# Mutational analysis of an antibody Fv against a plasmid stabilization protein

The target is a plasmid stabilization protein from the Bacteroidota/Chlorobiota group.

Target sequence: MYSIEVKKSALKELAQITLPYSRKIVEAIDNLATNPRPEGVKKLKGEEAFRIRVADYRIIYTIEDVIKIVEVQRIRHRKDAYKG

Starting Fv, with heavy chain (HC) and light chain (LC) each numbered sequentially: VH: QVQLVQSGAEVKKPGSSVKVSCKASGGDFDGAVIGWVRQAPGQGLEWVGSVIFLIGLPNYARKFQGRVTITADKSSNIAYMELTSLRFEDTAVYYCARGRDGNYITIIEWLASALDVWGQGTTVTVSS VL: QSALTQPPSASGSPGQSVTISCTGTYNNIGPDNGVSWYQQHAGKVPKLMIFEDSKRPSGVPDRFSGSKSGNTASLTVSGLQAEDEADYYCSSYDYALKDGVFGGGTKLTVL

Predicted starting complex, target first:
């Protein structure tokens, strides 16, 4: 299995998200432990990162295949993509 | 020193509810897990559930799903465990405890982290 | 029934070593699960003695050691002392249940 790490900044972003969406996001993140490249994943241009969607949220993460680590970089709402 | 101080003992009737508080002090709780463990008289330790303090995300043991609500109030550093539809077998000491930092594979595993600082316990007695 | 199986009792004389076992499945005691051990004296709150299979918190003497092989974790108490008489519980995360689990406990008696 891949180990899941969450950057402190991403944890704080998750803290702003209410149930049930916060739970759905955590479940999607934890599923990356067994499948770090699920169906619907997108590799982002300009950085070594991947994105998955959970409802209106985007979870941005990195994969280190050699040491089997997934690190969650940020969690953003689609509406907030245009706000700094 | 990290300390957890729990609310006082409760005597409740079957079918009622109880809400136990757990005040955390003496440290940084932003990344902390607060776990809830109970122990019936003469019995072993049993997970009730937990919460990641900063985000208020709970996990409930399957036995208690539907009867327990675990919350965290970040502004006061208090975690709560509420158990509803009380039964005689819910008579126990209820502990809150702080999860230790460690190497966890998943976020849900982190919610079941090793518990290194324990509250004094809250005795809940369910009797008619 | 506990998801983790411990013997209900164990005993030893002062100065001896005692090993308490904790047996589970690949879902709760395996390569991806950290096993914890708790000591509880009668009437007292539990104390964490071992986490992540073999690590000791600060202040826990090194005569307490933990190990894991296959689906069995072990707590060994060497140089047994009278104050080691207590109940001992193992704990881990179960990936199938998605829940923390405890063993049923072992009462350690110092003879």
């Amino acid at each position: 299995m891949y180990s899941i790490e969450v950057k402190k900044s991403a944890l704080k972003e998750l803290a702003q998200i209410t149930l049930p969406y916060s739970r759905k996001i955590v479940e999607a993140i934890d599923n990356l432990a067994t499948n770090p490249r699920p169906e619907g994943v997108k590799k982002l241009k300009g950085e070594e990162a991947f994105r998955i969607r959970v409802a209106d949220y985007r979870i941005i993460y990195t994969i280190e295949d050699v040491i089997k680590i997934v690190e969650v970089q940020r969690i953003r709402h689609r509406k907030d993509a245009y706000k700094g | 020193q990290v300390q957890l101080v729990q609310s006082g003992a409760e005597v409740k009737k079957p079918g009622s509810s109880v809400k136990v508080s757990c005040k955390a002090s003496g440290g940084d709780f932003d990344g902390a897990v607060i776990g809830w463990v109970r122990q019936a008289p003469g019995q072993g330790l049993e997970w009730v559930g937990s919460v990641i303090f900063l985000i208020g995300l709970p996990n409930y043991a399957r036995k208690f799903q539907g009867r327990v609500t675990i919350t965290a109030d970040k502004s006061s550093n208090i975690a709560y465990m509420e158990l509803t539809s009380l039964r005689f077998e819910d008579t126990a000491v209820y502990y809150c405890a702080r999860g230790r930092d460690g190497n966890y594979i998943t976020i849900i595993e982190w919610l079941a982290s090793a518990l290194d600082v324990w509250g004094q316990g809250t005795t809940v007695t369910v009797s008619s | 029934q506990s998801a983790l199986t411990q013997p209900p009792s164990a005993s030893g004389s002062p100065g001896q070593s005692v090993t308490i076992s904790c047996t589970g499945t690949y879902n709760n005691i395996g390569p991806d699960n950290g096993v914890s051990w708790y000591q509880q004296h009668a009437g007292k709150v539990p104390k964490l003695m071992i986490f992540e299979d073999s690590k000791r918190p600060s202040g826990v003497p090194d005569r307490f050691s933990g190990s894991k092989s296959g689906n069995t974790a072990s707590l060994t108490v060497s140089g047994l002392q009278a104050e080691d008489e207590a109940d001992y519980y193992c704990s881990s995360y179960d990936y199938a249940l998605k829940d923390g689990v405890f063993g049923g406990g072992t009462k350690l008696t110092v003879l």

All structures and binding outcomes described here are computational predictions rather than measurements.

## 1. HC I105W

Predicted binding is reduced when I105W is introduced into the starting design. HC Ile105, in CDR-H3, lies against Met1 and Ser3 at the target's N-terminus and forms a backbone-to-backbone hydrogen bond with Ile4. Tryptophan retains these interactions and also reaches target Tyr2, so the contacts alone do not explain the loss. The rigid indole may be awkward to accommodate beside the paired backbones. The starting design remains the parent.

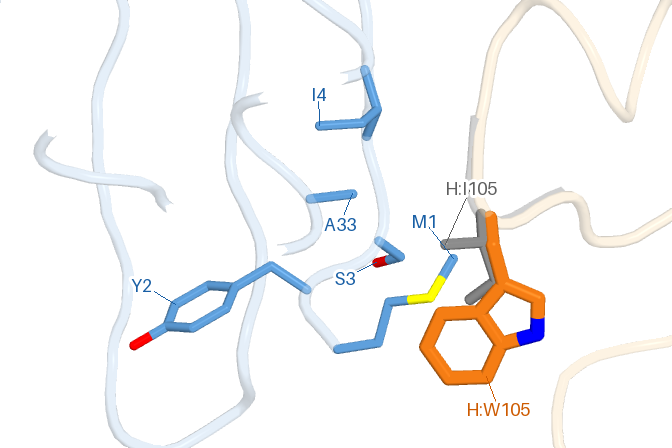
HC I105W near target Met1, Tyr2, Ser3, Ile4 and Ala33, with the old side chain in gray, the new one in orange and target residues in blue. The close-ups each come from a single predicted structure, whose polar contacts are dashed; the description keeps to bonds found in a majority of the models.

## 2. HC Y104L

The Y104L variant ranks lower than the parent. HC Tyr104, also in CDR-H3, only grazes target Ile4, and the leucine variant cannot be placed on the target with confidence. So marginal a contact says little about the cause, although the aromatic ring could help to support the loop's conformation. Tyrosine is retained.

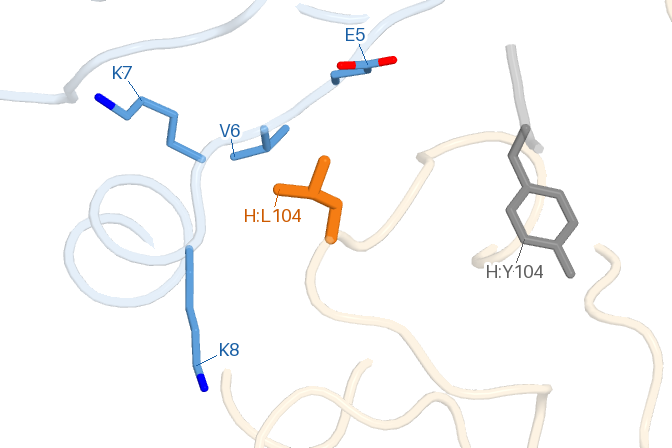
HC Y104L laid onto the parent's pose, with target Glu5, Val6, Lys7 and Lys8.

## 3. HC L57F

With L57F, the modelled interaction gets much stronger. HC Leu57, in CDR-H2, rests on Arg23 and Val26 of a target helix. Phenylalanine keeps both contacts and extends to Ser22, while HC Leu54 loses its contact with target Leu11.

The broad, flat ring probably covers this helical face more completely, meeting both the valine and the aliphatic part of the arginine side chain. This variant becomes the parent.

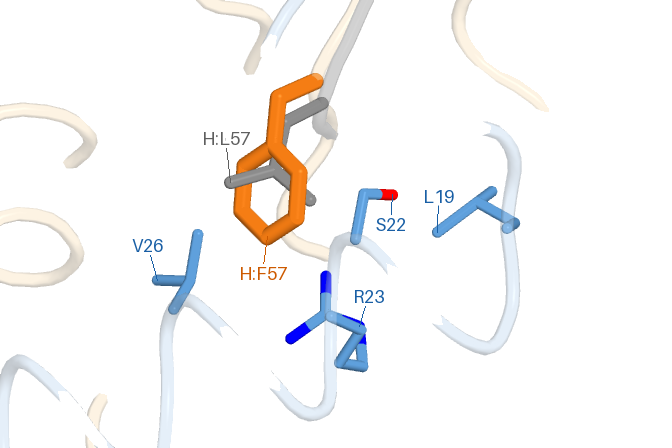
HC L57F with target Leu19, Ser22, Arg23 and Val26.

## 4. HC I108E

I108E sharply reduces predicted binding. In the parent, HC Ile108 of CDR-H3 touches target Val26 and hydrogen-bonds through its backbone to Asp30, whereas the variant has no reliable docked arrangement. Glutamate would bring a negative charge next to a hydrophobic valine and close to the target's acidic Glu27 and Asp30. Desolvation and repulsion are therefore both plausible costs, and the mutation is discarded.

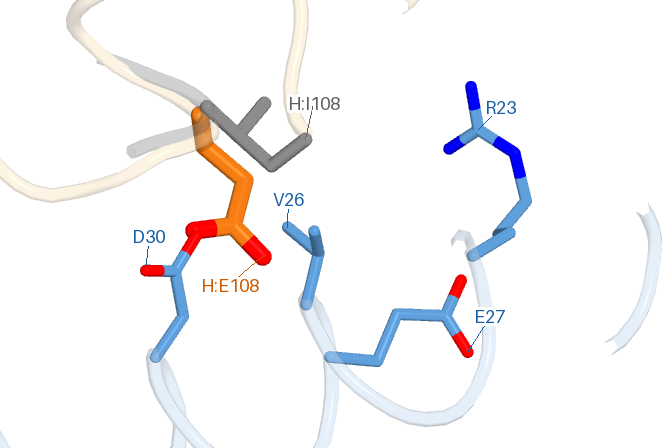
HC I108E laid onto the parent's pose, with target Arg23, Val26, Glu27 and Asp30.

## 5. LC Y95F

The modelled interaction gets weaker with Y95F. LC Tyr95, in CDR-L3, sits against target Met1, and phenylalanine does the same. The residues differ only by a hydroxyl group, which may favor the local solvation or loop structure, but no change in target contacts accounts for the result. The parent keeps its tyrosine.

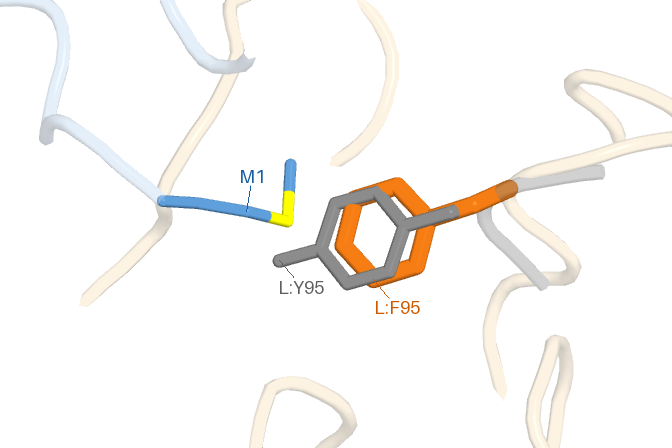
LC Y95F beside target Met1.

## 6. HC F57E

The F57E variant ranks far below the parent. HC Phe57 spans target Ser22, Arg23 and Val26, and with glutamate in its place the complex is no longer predicted with confidence. A salt bridge to Arg23 is chemically conceivable, but the result suggests that nonpolar coverage of the helix matters more than a complementary charge. Phenylalanine stays.

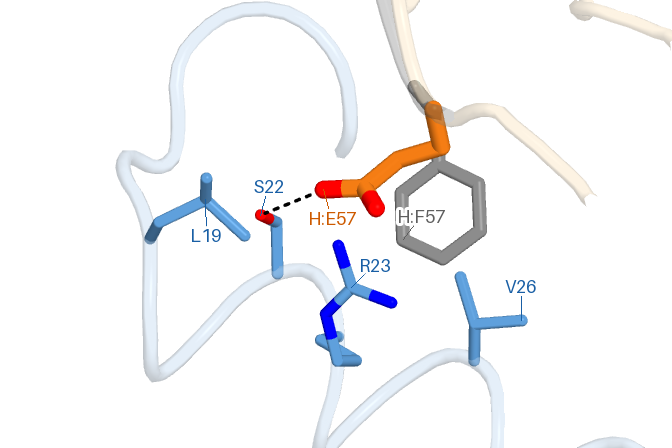
HC F57E with target Leu19, Ser22, Arg23 and Val26.

## 7. HC P58Y

Predicted binding falls steeply with P58Y. HC Pro58, in CDR-H2, forms a backbone hydrogen bond with target Arg23, while the position of the tyrosine variant on the target is uncertain. Proline restricts the backbone and may thereby orient both this bond and the neighboring HC Phe57. Tyrosine would relax that restraint while adding considerable bulk. The mutation is not carried forward.

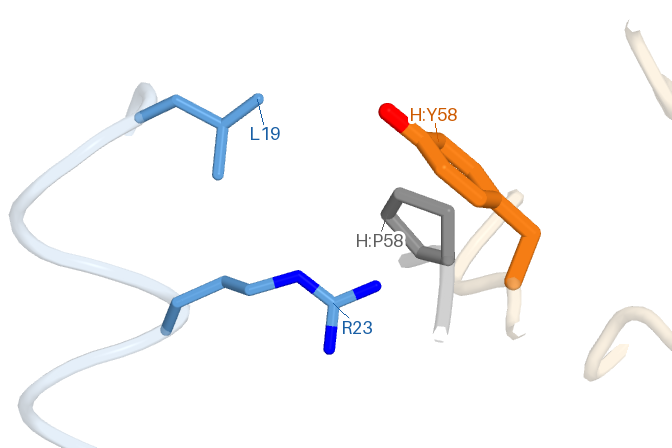
HC P58Y with target Leu19 and Arg23.

## 8. HC F57T

F57T makes the modelled interaction much weaker. The ring of HC Phe57 lies across target Ser22, Arg23 and Val26, but no dependable binding mode emerges for threonine. This short, partly polar side chain is presumably unable to cover the same surface. Because threonine is neutral, the result also suggests that charge is not needed to explain the loss with glutamate. The parent is unchanged.

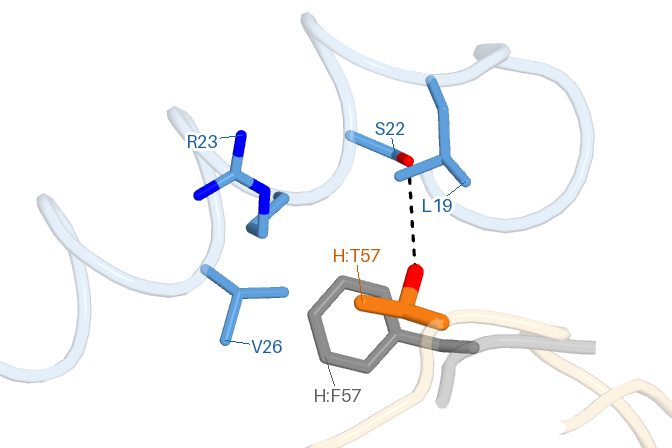
HC F57T with target Leu19, Ser22, Arg23 and Val26.

## 9. HC I108Y

For I108Y, predicted binding is reduced. Like isoleucine, HC Tyr108 contacts target Val26 and makes the backbone hydrogen bond to Asp30, and it additionally touches Glu27. The adjacent HC Ile107, however, gains side-on contact with target Asp30 and loses contact with Val6.

The ring thus appears to be accommodated at its neighbor's expense, trading a hydrophobic contact for less suitable ones with acidic residues. Isoleucine is kept.

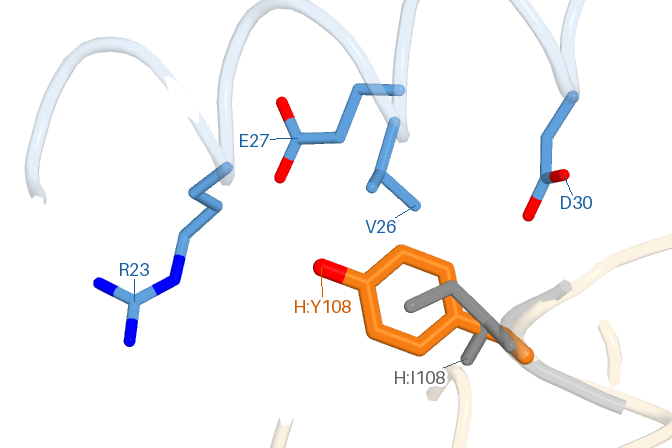
HC I108Y with target Arg23, Val26, Glu27 and Asp30.

## 10. HC I105L

For I105L, predicted binding is improved. In the current parent, HC Ile105 touches target Met1 and pairs with the backbone of Ile4, but lacks the Ser3 contact seen in the starting design. Leucine preserves the existing interactions and restores that contact.

Moving the branch point one carbon away from the backbone may let the side chain settle more comfortably along the target strand. Since tryptophan also reaches Ser3 yet ranks lower than its own parent, shape probably matters more than the contact itself. I105L joins L57F in the new parent.

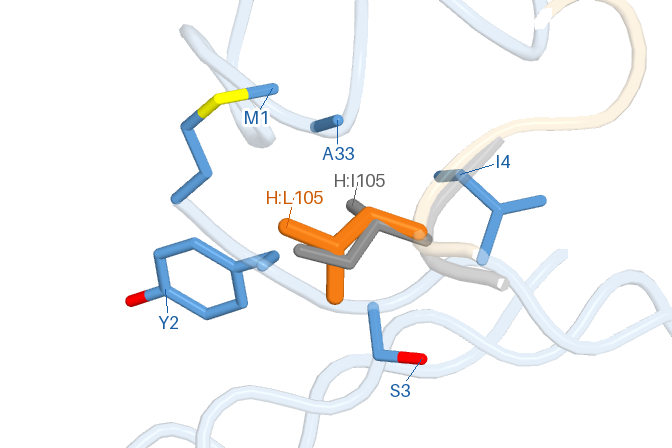
HC I105L with target Met1, Tyr2, Ser3, Ile4 and Ala33.

## 11. HC F57S

The F57S variant ranks much lower than the updated parent. Whereas HC Phe57 covers target Ser22, Arg23 and Val26, the serine variant yields no trustworthy model of the complex. Serine offers almost no nonpolar surface, so the outcome agrees with the reading that this site needs a substantial hydrophobic group. The mutation is dropped.

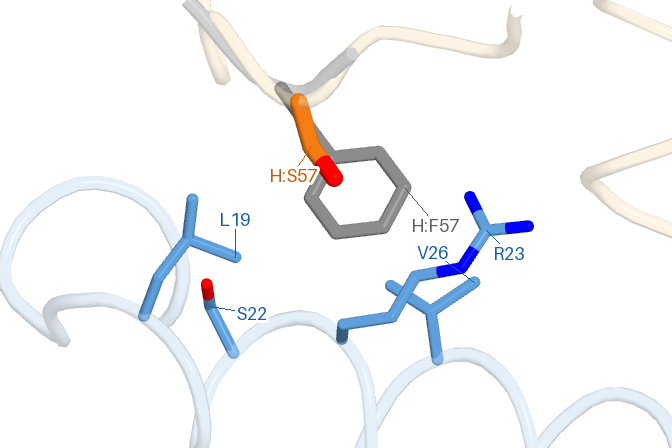
HC F57S with target Leu19, Ser22, Arg23 and Val26.

## 12. HC F57L

F57L, which restores the starting residue, greatly reduces predicted binding. HC Leu57 still meets target Arg23 and Val26, but the contact that phenylalanine makes with Ser22 disappears. The preference for phenylalanine therefore holds with either isoleucine or leucine at HC position 105. Hydrophobicity seems enough to maintain a defined binding mode, while the ring's size and shape likely supply the further advantage. Phe57 remains in the parent.

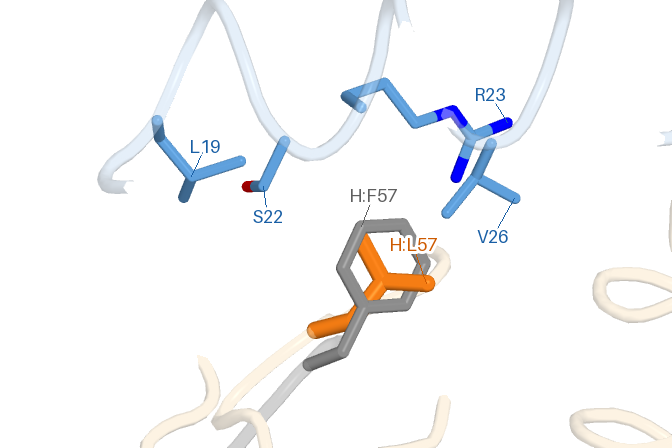
HC F57L with target Leu19, Ser22, Arg23 and Val26.

## 13. HC I107F

The modelled interaction becomes far weaker with I107F. HC Ile107, in CDR-H3, fits against a hydrophobic patch formed by target Val6, Val26 and Ile29, and its backbone hydrogen-bonds to Asp30. Phenylalanine keeps all of these and also reaches Leu11 and Leu14.

The losses occur in CDR-H2: HC Phe57 leaves target Ser22, HC Pro58 loses a contact with Leu19, and HC Asn59 no longer hydrogen-bonds to Arg23. The larger side chain may wedge the partners apart, so that local gains come at the cost of another loop's fit. Isoleucine is retained.

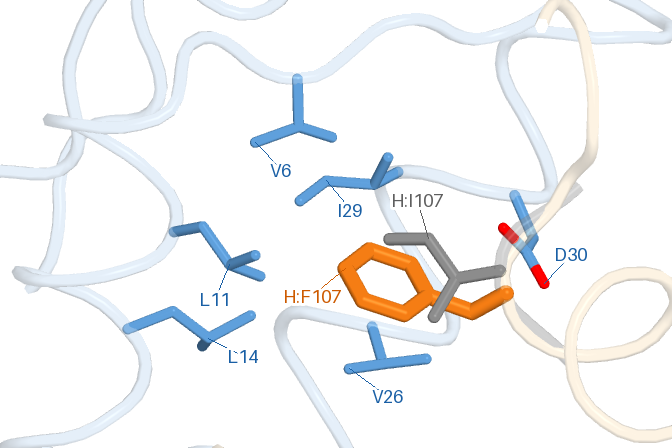
HC I107F with target Val6, Leu11, Leu14, Val26, Ile29 and Asp30.

## 14. HC I108A

I108A ranks far lower than the parent. HC Ala108 has neither isoleucine's contact with target Val26 nor its backbone hydrogen bond to Asp30, which it now merely brushes. The Fv shifts on the target, separating HC Ile107 from Ile29 and HC Pro58 from Leu19.

Although alanine has the same backbone atoms, the hydrogen bond is lost, suggesting that a larger side chain resting on Val26 holds the loop in register. The variant is set aside.

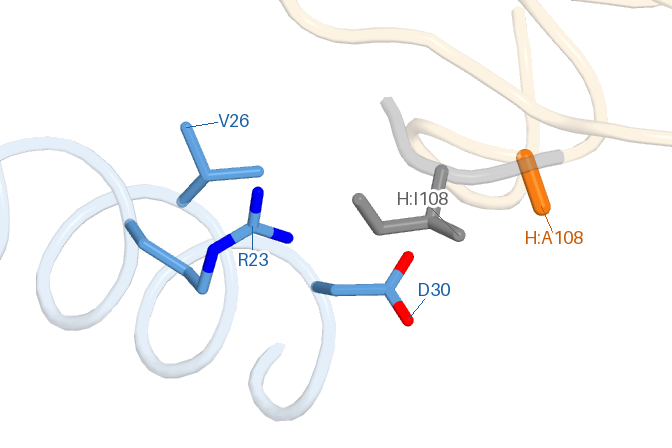
HC I108A with target Arg23, Val26 and Asp30.

## 15. HC I108W

A large drop in predicted binding follows I108W. HC Ile108 engages target Val26 and Asp30, whereas the tryptophan variant cannot be positioned reliably. Together with the milder loss for tyrosine, this points to limited room for rigid aromatic groups, though the uncertain structure cannot establish a clash. The parent stands.

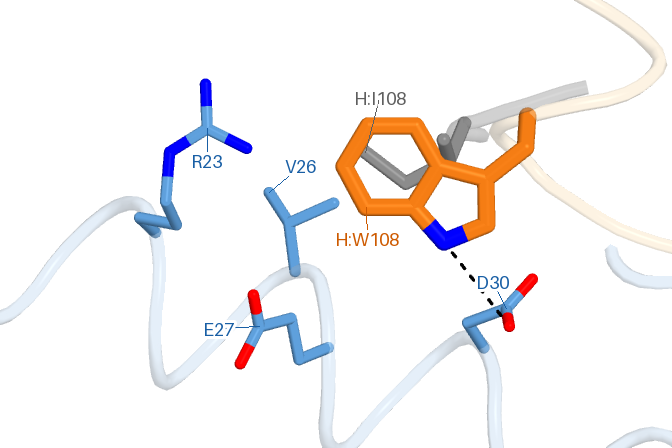
HC I108W with target Arg23, Val26, Glu27 and Asp30.

## 16. HC I108M

The modelled interaction gets stronger with I108M. HC Met108 reproduces isoleucine's contact with target Val26 and its backbone hydrogen bond to Asp30. The only other difference is that HC Pro58 loses contact with target Leu19, so the contacts do not explain the gain.

Methionine is nonpolar, unbranched and flexible. It may adapt to the helix surface while avoiding the charge of glutamate, the gap left by alanine and the rigid bulk of the aromatics. The mutation is carried into the parent.

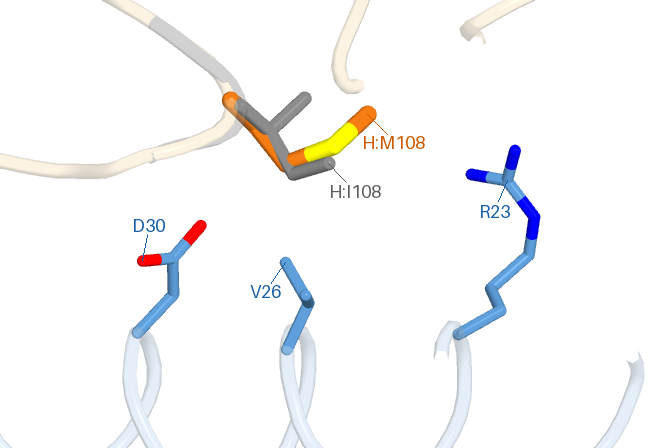
HC I108M with target Arg23, Val26 and Asp30.

## 17. HC L54Y

Predicted binding is essentially unchanged by L54Y. HC Leu54, in CDR-H2, touches target Leu11 and Ala15 in the starting design but has no persistent target contact in the current parent. Tyrosine only skims Lys12. The position now appears peripheral, which would explain its tolerance of a larger residue, and leucine is kept.

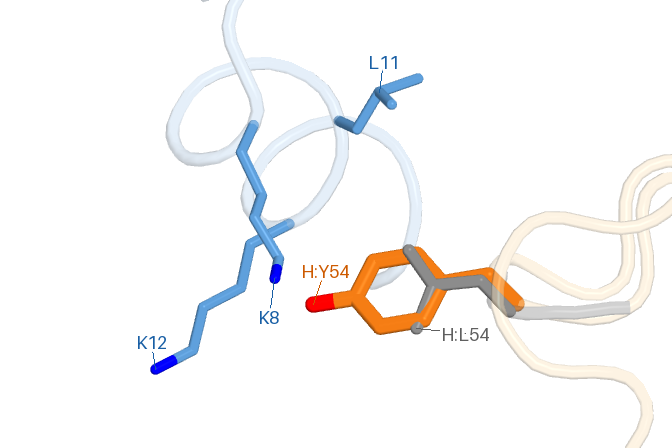
HC L54Y with target Lys8, Leu11 and Lys12.

## The resulting design

The best design combines HC L57F, I105L and I108M. It ranks far higher than the starting design, and its interface is predicted with confidence.

Final sequence: VH: QVQLVQSGAEVKKPGSSVKVSCKASGGDFDGAVIGWVRQAPGQGLEWVGSVIFLIGFPNYARKFQGRVTITADKSSNIAYMELTSLRFEDTAVYYCARGRDGNYLTIMEWLASALDVWGQGTTVTVSS VL: QSALTQPPSASGSPGQSVTISCTGTYNNIGPDNGVSWYQQHAGKVPKLMIFEDSKRPSGVPDRFSGSKSGNTASLTVSGLQAEDEADYYCSSYDYALKDGVFGGGTKLTVL

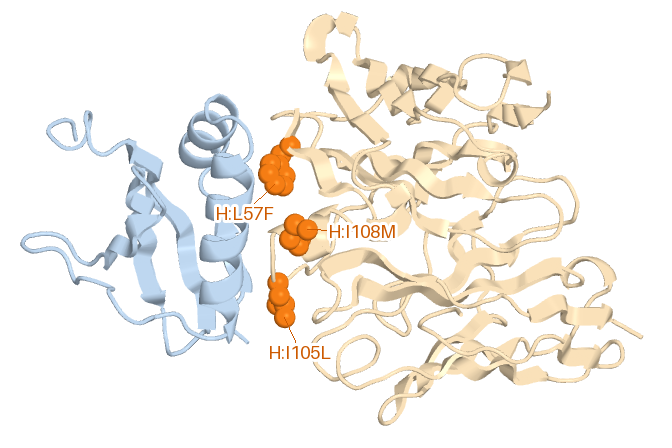
The whole final complex, with the target in pale blue, the Fv in pale orange and the side chains that differ from the start as orange spheres.

## What the target wants from a binder

The predictions favor nonpolar side chains of well-matched size along the target helix running through Ser22 to Asp30. At HC position 57 they prefer phenylalanine, covering Ser22, Arg23 and Val26. HC Ile107 suits the patch formed by Val6, Val26 and Ile29, and flexible HC Met108 is the best residue tried at its site beside Val26. The backbones of HC Ile107 and Met108 hydrogen-bond to target Asp30, while HC Pro58 and Asn59 hydrogen-bond to Arg23.

At the target's N-terminus, the predictions favor HC Leu105, which lies against Met1 and Ser3 and pairs with the Ile4 backbone. They also favor retaining HC Tyr104 and LC Tyr95. Further contacts, untested by mutation, come from HC Ile55 on target Leu11, Leu14 and Ala15, HC Thr106 on Asp30, and LC Asp32 on Met1.

The predictions disfavor small or acidic residues at HC positions 57 and 108, tyrosine in place of HC Pro58, and the aromatic residues tried at HC positions 105, 107 and 108. Reaching more of the target does not by itself improve predicted binding, and added bulk appears useful only where the other interface contacts can accommodate it.